# Shaping an antibody against a DUF1330 domain-containing protein

The site on this DUF1330 domain-containing protein from Pseudomonadota posed a problem of mixed chemistry. Its helices and strands presented aromatic and aliphatic side chains close to arginines and acidic residues. A binder had to cover the nonpolar surface while accommodating the charges beside it.

Target sequence: MALGDQEPVYMINLVRYRAEADYGGKAELAACTGREAYFQRYAPAFNQVAAGEDYSVFWVGNVRGVLVGTPDEAWDDIVIVRYSNFATLRRILENPAYEKNAALHRRAALADWKFIVTTQPDLPK

Starting antibody Fv: VH: QVQLVESGGGSVQPGRSLRLSCEASGFDFFFANMHWVRQPPGKGLEWVSSIEAIDSPTAYADSVKGRFTISRDNARNSLYLQMNSLRLEDTAFYYCAKEFRRSVFTGRWEDYWGQGTLVTVSS VL: QSVLTQPPSASGTPGQRVTISCSGSSSNIGRKGVYWYQQLPGTAPKLLIYRNSERFSGVPDRFSGSRSGTSASLAISGLRSEDEADYYCAAGDSSRRGKLVFGTGTKVTVL

Structure prediction before any mutation:
């Protein structure tokens, strides 16, 4: 089932942070944790690349535990971002400035990442 | 039409290097997970390496780890395999393959392979 | 390096049923969906079955797949001469994200 051209998408980010952000020795940046790199470096860079696009943070949640599932936690946070449609997301990620200014911080911050496309259904009343 | 076209194969001596390229068209390369899979002549398929969509979480078979590097250039819709310190056992057809997944763009399950490029390592 | 084990060959006459086994482990077939590929001589592999038993688009219903525990099976009913090919199972492996494991391959001969 294909996405509609005008259908808003809610992108689910399941993230697990590195203990220390890892720039591979290439960036001349102060040492920080993966979480710090994600929220203090990646998020602002993403917002600059996405300036003017129709998107918003829908939800940010700290994972506090798994009640049903495997006992080892795979994820630290869940970040849900709403985009007006998939084309909006595509424009942001395909912008050369994303790779140049933002993607390095995400790669340095995250040990693991799942990026899942969802749409919000009309729920039964 | 979907195409995956491998190039860069050839004959080289052990210890030398080659770089394979794979040009993609007809599908959304940016959001595709990609693999290199090899097949020695007359033998079975062997997974070599993978790289995930958008950015670069990579994985390698133990037999090539440290010698081969997978990479992608999303602006050119291209996948690469840098093969250093080549050995006789690296002789194979090398396939570029899109990982089987459901496309968000078409709603269909998709599986695409190139036709392969031959790498021969011999004295 | 992990590999899934298949018989090296299988054969049958036209109209017969041929089955191909695929043996793996709890980290691959036991947890991951199984793929089956057909490879005709001189061509790239083509997907037949995914997620253990789902036929890929355009694949005849005489091809079927199943999984039990850490083993999988491909069955070809109503065997035809065009089914003469190499067949490979494959699965992801939970030991490493992105890792794919192929079977050793089975050459099917139509007698």
């Amino acid at each position: 089932m294909a996405l509609g051209d005008q259908e808003p998408v809610y992108m689910i980010n399941l993230v697990r942070y590195r203990a220390e952000a890892d720039y591979g020795g290439k960036a001349e940046l102060a040492a920080c944790t993966g979480r710090e790199a994600y929220f203090q470096r990646y998020a602002p860079a993403f917002n600059q690349v996405a300036a003017g696009e129709d998107y918003s943070v829908f939800w940010v949640g700290n994972v506090r535990g798994v009640l049903v599932g495997t006992p080892d936690e795979a994820w630290d946070d869940i970040v849900i971002v709403r985009y007006s449609n998939f084309a909006t997301l595509r424009r942001i990620l395909e912008n050369p400035a994303y790779e140049k200014n933002a993607a390095l911080h995400r790669r340095a911050a995250l040990a693991d990442w799942k990026f899942i496309v969802t749409t919000q259904p009309d729920l039964p009343k | 039409q979907v195409q995956l076209v491998e190039s860069g194969g050839g004959s080289v001596q052990p210890g030398r290097s080659l770089r394979l390229s794979c040009e993609a068209s007809g599908f959304d390369f940016f959001f595709a997970n990609m693999h290199w899979v090899r097949q020695p002549p007359g033998k079975g398929l062997e997974w070599v390496s993978s790289i995930e969509a958008i950015d670069s979480p990579t994985a390698y078979a133990d037999s090539v780890k440290g010698r081969f590097t997978i990479s992608r250039d999303n602006a050119r819709n291209s996948l690469y395999l840098q093969m250093n310190s080549l050995r006789l056992e690296d002789t194979a057809f090398y396939y570029c393959a899109k990982e089987f997944r459901r496309s968000v763009f078409t709603g269909r399950w998709e599986d695409y392979w190139g036709q392969g490029t031959l790498v021969t390592v011999s004295s | 390096q992990s590999v899934l084990t298949q018989p090296p060959s299988a054969s049958g006459t036209p109209g017969q049923r041929v089955t191909i086994s695929c043996s793996g482990s709890s980290s691959n077939i036991g947890r991951k969906g199984v793929y089956w590929y057909q490879q005709l001589p001189g061509t790239a592999p083509k997907l037949l079955i995914y997620r253990n038993s789902e036929r890929f688009s355009g694949v005849p219903d005489r091809f079927s797949g199943s999984r039990s525990g850490t083993s999988a099976s491909l069955a070809i009913s109503g065997l035809r001469s065009e089914d003469e090919a190499d067949y490979y199972c494959a699965a992801g492996d939970s030991s490493r994200r992105g890792k794919l494991v192929f079977g050793t391959g089975t050459k099917v001969t139509v007698l």

HC and LC denote the antibody's heavy and light chains, each numbered sequentially; residues without either label belong to the target. All structures and outcomes here were predicted by models, and none was tested in the laboratory.

At the start, HC Phe30, Phe31, Ile54, Val104 and Phe105 made nonpolar contacts, while HC Asp28, HC Asp55 and LC Arg97 formed salt bridges. Each trial was compared with the working design, the best found up to that point.

## Trial 1: glutamate in place of HC Asp28

Glutamate in place of HC Asp28, in CDR-H1, left the score about level. Both acids formed a salt bridge with Arg90 and lay near the like charge of Glu94, so the extra methylene apparently changed little, although HC Phe31 lost contact with Leu93. Aspartate stayed.

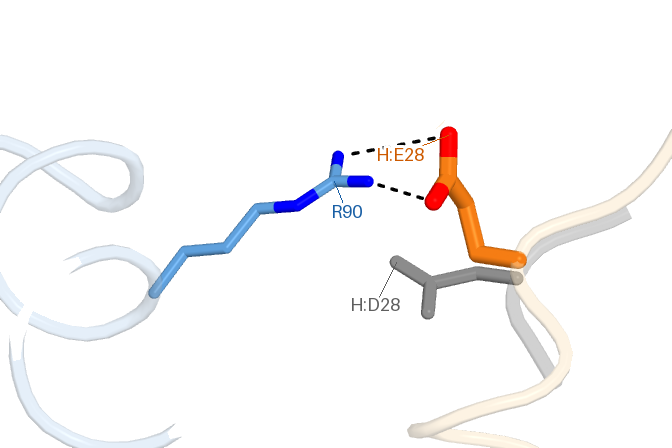
Glutamate in place of HC Asp28 is shown near Arg90, with the old side chain gray, the new one orange and the target blue. These views use one predicted model apiece and draw its polar contacts as dashes; the discussion ignores those that don't recur across predictions.

## Trial 2: phenylalanine in place of HC Gly107

The predicted effect of phenylalanine in place of HC Gly107 was neutral. This CDR-H3 glycine had only grazed Met1 and Ala2, whereas the ring rested against Met1. HC Phe105 also gained a backbone hydrogen bond with Leu3. Contact with a chain terminus, which is often mobile, may have been worth little, and glycine was retained.

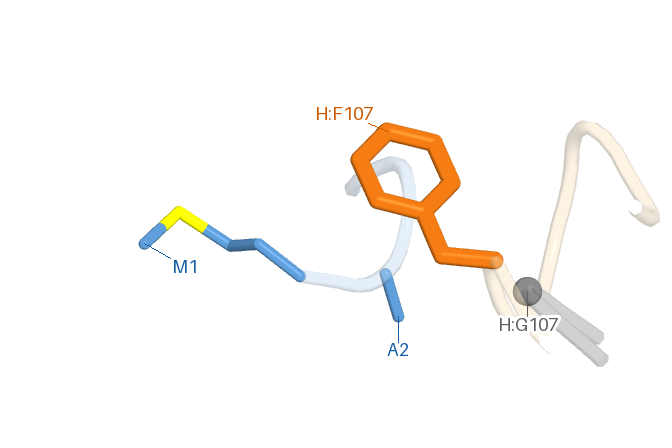
Phenylalanine in place of HC Gly107 is shown with Met1 and Ala2.

## Trial 3: lysine in place of HC Ser56

With lysine in place of HC Ser56, in CDR-H2, the design was predicted to bind much more tightly. Serine had brushed Arg107, and lysine merely brushed Glu99. Two like-charge approaches disappeared elsewhere, HC Asp28 to Glu94 and LC Arg97 to Lys114, but the contacts did not clearly explain so large a gain. Lysine entered the working design.

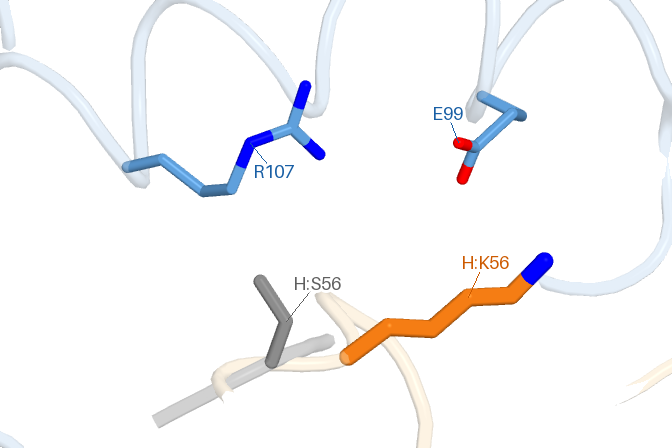
Lysine in place of HC Ser56 is shown with Glu99 and Arg107.

## Trial 4: leucine in place of HC Ile54

Leucine in place of HC Ile54, also in CDR-H2, was far inferior by the score. Isoleucine had nestled against Leu93, Tyr98, Trp113 and Phe115; leucine reached only Trp113 and Phe115. HC Phe30 gained contact with Arg90, and LC Arg97 again approached Lys114. Because these isomers differ in their branching, the result suggested that shape mattered beyond hydrophobicity. Isoleucine remained.

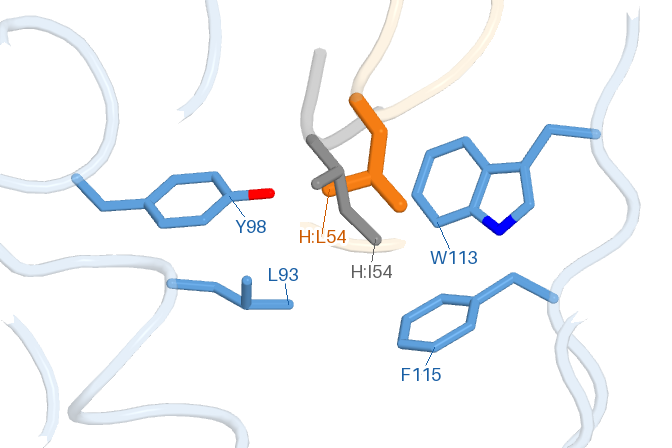
Leucine in place of HC Ile54 is shown among Leu93, Tyr98, Trp113 and Phe115.

## Trial 5: leucine in place of HC Asp55

Leucine in place of HC Asp55 had a positive predicted effect. The CDR-H2 aspartate had formed a salt bridge with Arg106 and a hydrogen bond to Tyr98. Leucine gave up both, lay against Ala103, Arg106, Arg107 and Trp113, and hydrogen-bonded to Arg107 through its backbone. Arginine has a nonpolar stem, and burying a carboxylate costs hydration, so broader nonpolar contact plausibly outweighed the ion pair. The substitution was carried forward.

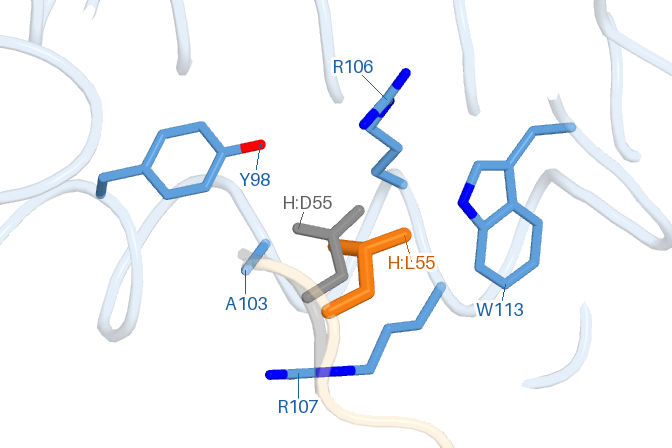
Leucine in place of HC Asp55 is shown with Tyr98, Ala103, Arg106, Arg107 and Trp113.

## Trial 6: phenylalanine in place of LC Arg97

Phenylalanine in place of LC Arg97, in CDR-L3, was predicted to weaken binding. Arginine had formed a salt bridge with Asp112, hydrogen-bonded to the backbone of Trp113 and leaned against that residue. Phenylalanine, which lacks both charge and side-chain donors, found no lasting contact. Trp113 also lost HC Pro57 as a neighbour while gaining HC Ile54. Arginine was kept.

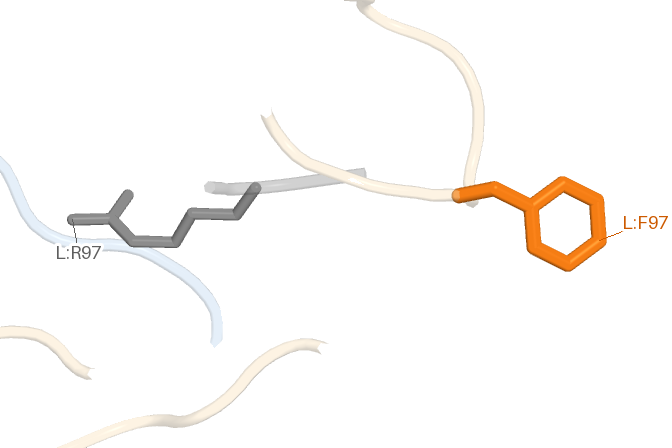
Phenylalanine in place of LC Arg97 is shown with the old binder overlaid on the new pose and no target residue near enough to draw.

## Trial 7: tryptophan in place of LC Arg97

Tryptophan in place of LC Arg97 proved inferior by the score. Despite its indole NH, it retained none of arginine's contacts with Asp112 and Trp113, and HC Pro57 again parted from Trp113. Together, the two aromatic variants suggested that this spot called for a flexible, positively charged donor. The working design was unchanged.

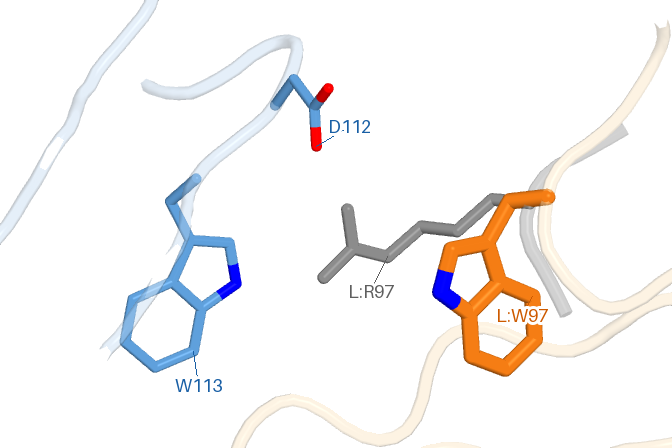
Tryptophan in place of LC Arg97 is shown with Asp112 and Trp113.

## Trial 8: glutamine in place of HC Lys56

Glutamine in place of HC Lys56 made no appreciable difference to the score. The faint contact with Glu99 vanished and nothing replaced it. Lysine's earlier advantage over serine therefore seemed not to require a positive charge, though its source remained unclear. Lysine stayed.

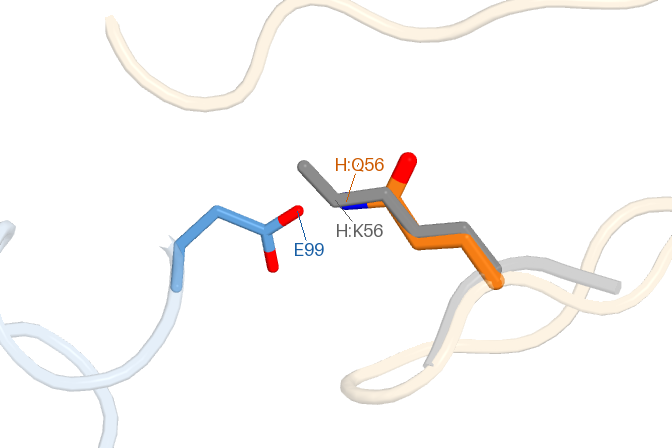
Glutamine in place of HC Lys56 is shown with Glu99.

## Trial 9: tryptophan in place of HC Phe30

For tryptophan in place of HC Phe30, in CDR-H1, the predicted effect was negative. Phenylalanine had lain against Leu93 and Glu94, whereas tryptophan touched only Glu94. The larger ring perhaps could not settle onto this helix closely enough to reach its nonpolar partner. Phenylalanine was retained.

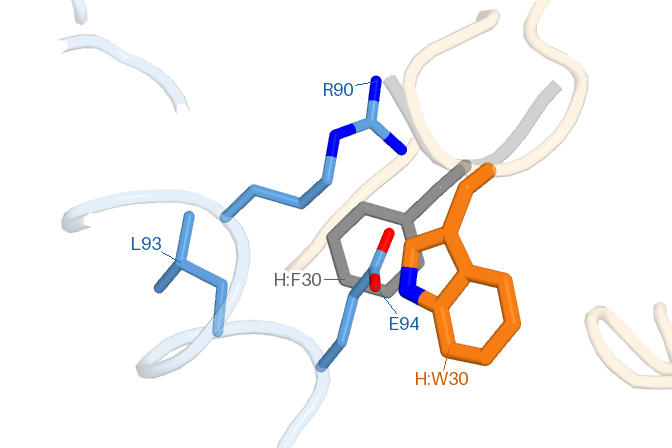
Tryptophan in place of HC Phe30 is shown with Arg90, Leu93 and Glu94.

## Trial 10: aspartate in place of HC Pro57

Aspartate in place of HC Pro57, in CDR-H2, scored about the same as the working design. Proline had rested on Trp113, while aspartate had no persistent partner on the target. That ring contact thus appeared dispensable, but proline remained.

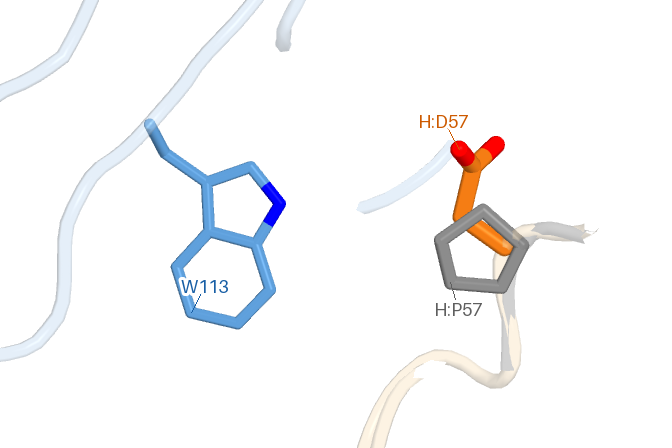
Aspartate in place of HC Pro57 is shown with Trp113.

## Trial 11: asparagine in place of HC Ile54

With asparagine in place of HC Ile54, the design was predicted to bind far more weakly. Contacts with Leu93, Tyr98 and Phe115 gave way to contact with Trp113 and a backbone hydrogen bond to Arg106. Next door, HC Leu55 lost Ala103 and Arg106, while HC Phe31 traded Arg90 for Phe115, and both like-charge approaches returned. As with leucine, losing isoleucine's fit against Leu93 and Tyr98 was a likely cause. The substitution was dropped.

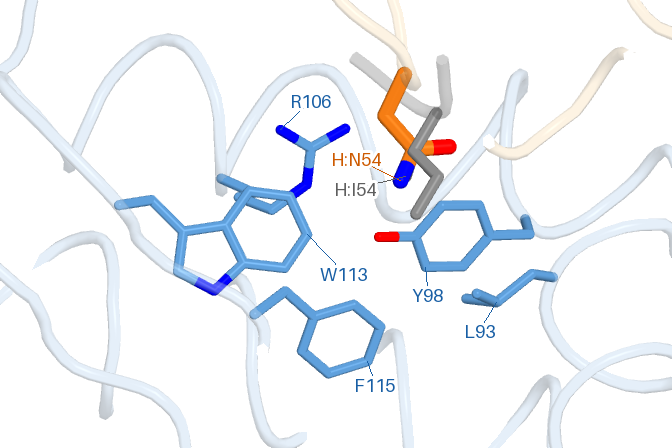
Asparagine in place of HC Ile54 is shown with Leu93, Tyr98, Arg106, Trp113 and Phe115.

## Trial 12: tryptophan in place of HC Leu55

The score held roughly steady with tryptophan in place of HC Leu55. The indole no longer lay against Ala103 or Arg107, but it still met Arg106 and Trp113, reached Phe115 and hydrogen-bonded to Tyr98. The backbone bond to Arg107 survived. Gains and losses apparently balanced, and leucine stayed.

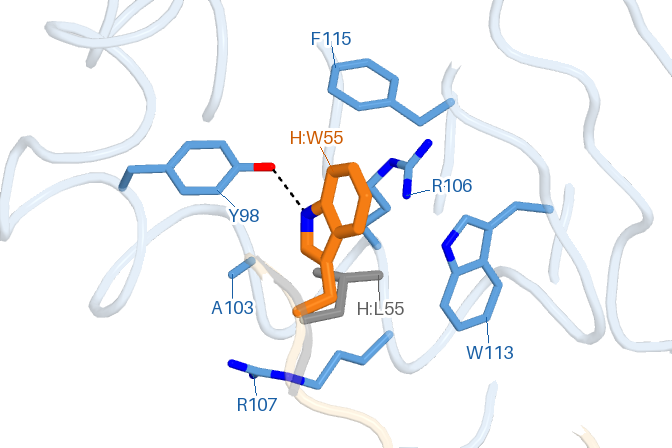
Tryptophan in place of HC Leu55 is shown with Tyr98, Ala103, Arg106, Arg107, Trp113 and Phe115.

## Trial 13: glycine in place of HC Leu55

Glycine in place of HC Leu55 had a strongly negative predicted effect. Of leucine's interactions, only the backbone hydrogen bond to Arg107 remained. HC Pro57 and LC Arg97 also stopped resting against Trp113, although HC Ile54 now touched it. Read alongside aspartate and tryptophan, this suggested that the position rewarded nonpolar bulk, with glycine's flexibility a possible further cost. Leucine was kept.

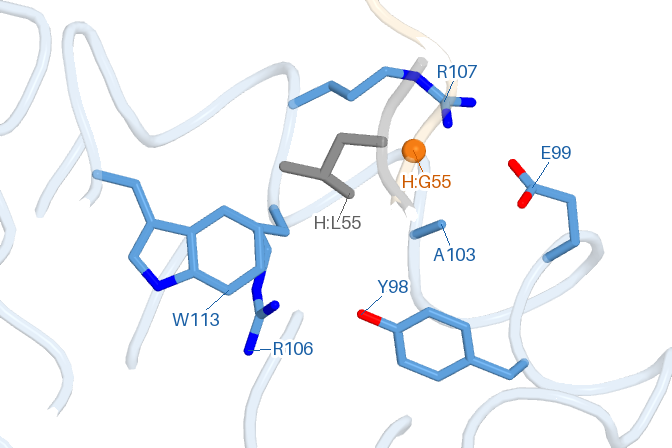
Glycine in place of HC Leu55 is shown with Tyr98, Glu99, Ala103, Arg106, Arg107 and Trp113.

## Trial 14: tyrosine in place of HC Phe105

Tyrosine in place of HC Phe105, in CDR-H3, was superior by the score. Both rings lay against Phe86, and tyrosine added a backbone-to-backbone hydrogen bond with Leu3. The hydroxyl had no identified partner, so it may have helped by adjusting the loop. That explanation was tentative, since the same bond had appeared without benefit in trial 2. Tyrosine was adopted.

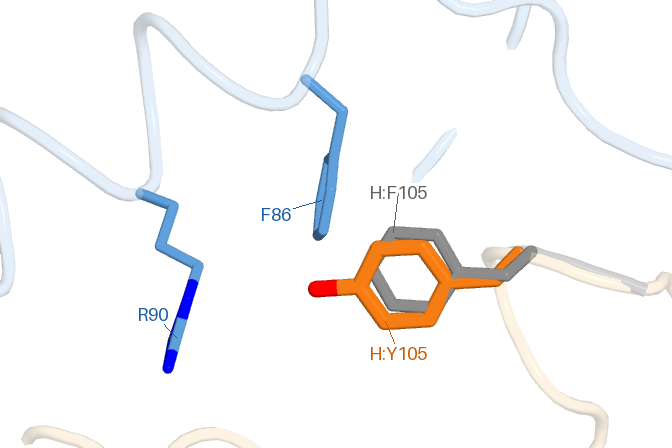
Tyrosine in place of HC Phe105 is shown with Phe86 and Arg90.

## The resulting design

The best design combined lysine in place of HC Ser56, leucine in place of HC Asp55 and tyrosine in place of HC Phe105. It was far superior to the start by the score, and its interface was predicted with confidence.

Final antibody Fv: VH: QVQLVESGGGSVQPGRSLRLSCEASGFDFFFANMHWVRQPPGKGLEWVSSIEAILKPTAYADSVKGRFTISRDNARNSLYLQMNSLRLEDTAFYYCAKEFRRSVYTGRWEDYWGQGTLVTVSS VL: QSVLTQPPSASGTPGQRVTISCSGSSSNIGRKGVYWYQQLPGTAPKLLIYRNSERFSGVPDRFSGSRSGTSASLAISGLRSEDEADYYCAAGDSSRRGKLVFGTGTKVTVL

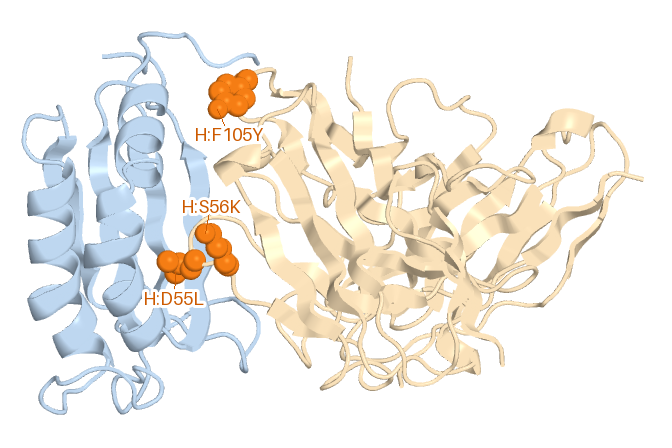
The whole final complex is shown with the target pale blue, the binder pale orange and the substituted side chains as orange spheres.

## What this target wanted from a binder

The predictions favored closely fitted nonpolar side chains in CDR-H2: isoleucine at HC 54 against Leu93 and Phe115, and leucine or tryptophan at HC 55 against Arg106 and Trp113. They also preferred phenylalanine at HC 30 over Leu93, tyrosine at HC 105 beside Phe86, and arginine at LC 97 facing Asp112 and the Trp113 backbone. At HC 56, lysine outscored serine and glutamine did about as well, for unclear reasons.

HC 28 accepted either acid opposite Arg90, and HC 57 and HC 107 tolerated the substitutions tried. HC Phe31 and HC Val104 covered Phe86, and LC Arg31 paired with Asp72, but these were never varied.

The predictions argued against leucine or asparagine at HC 54, glycine or aspartate at HC 55, a larger ring at HC 30, and aromatics at LC 97.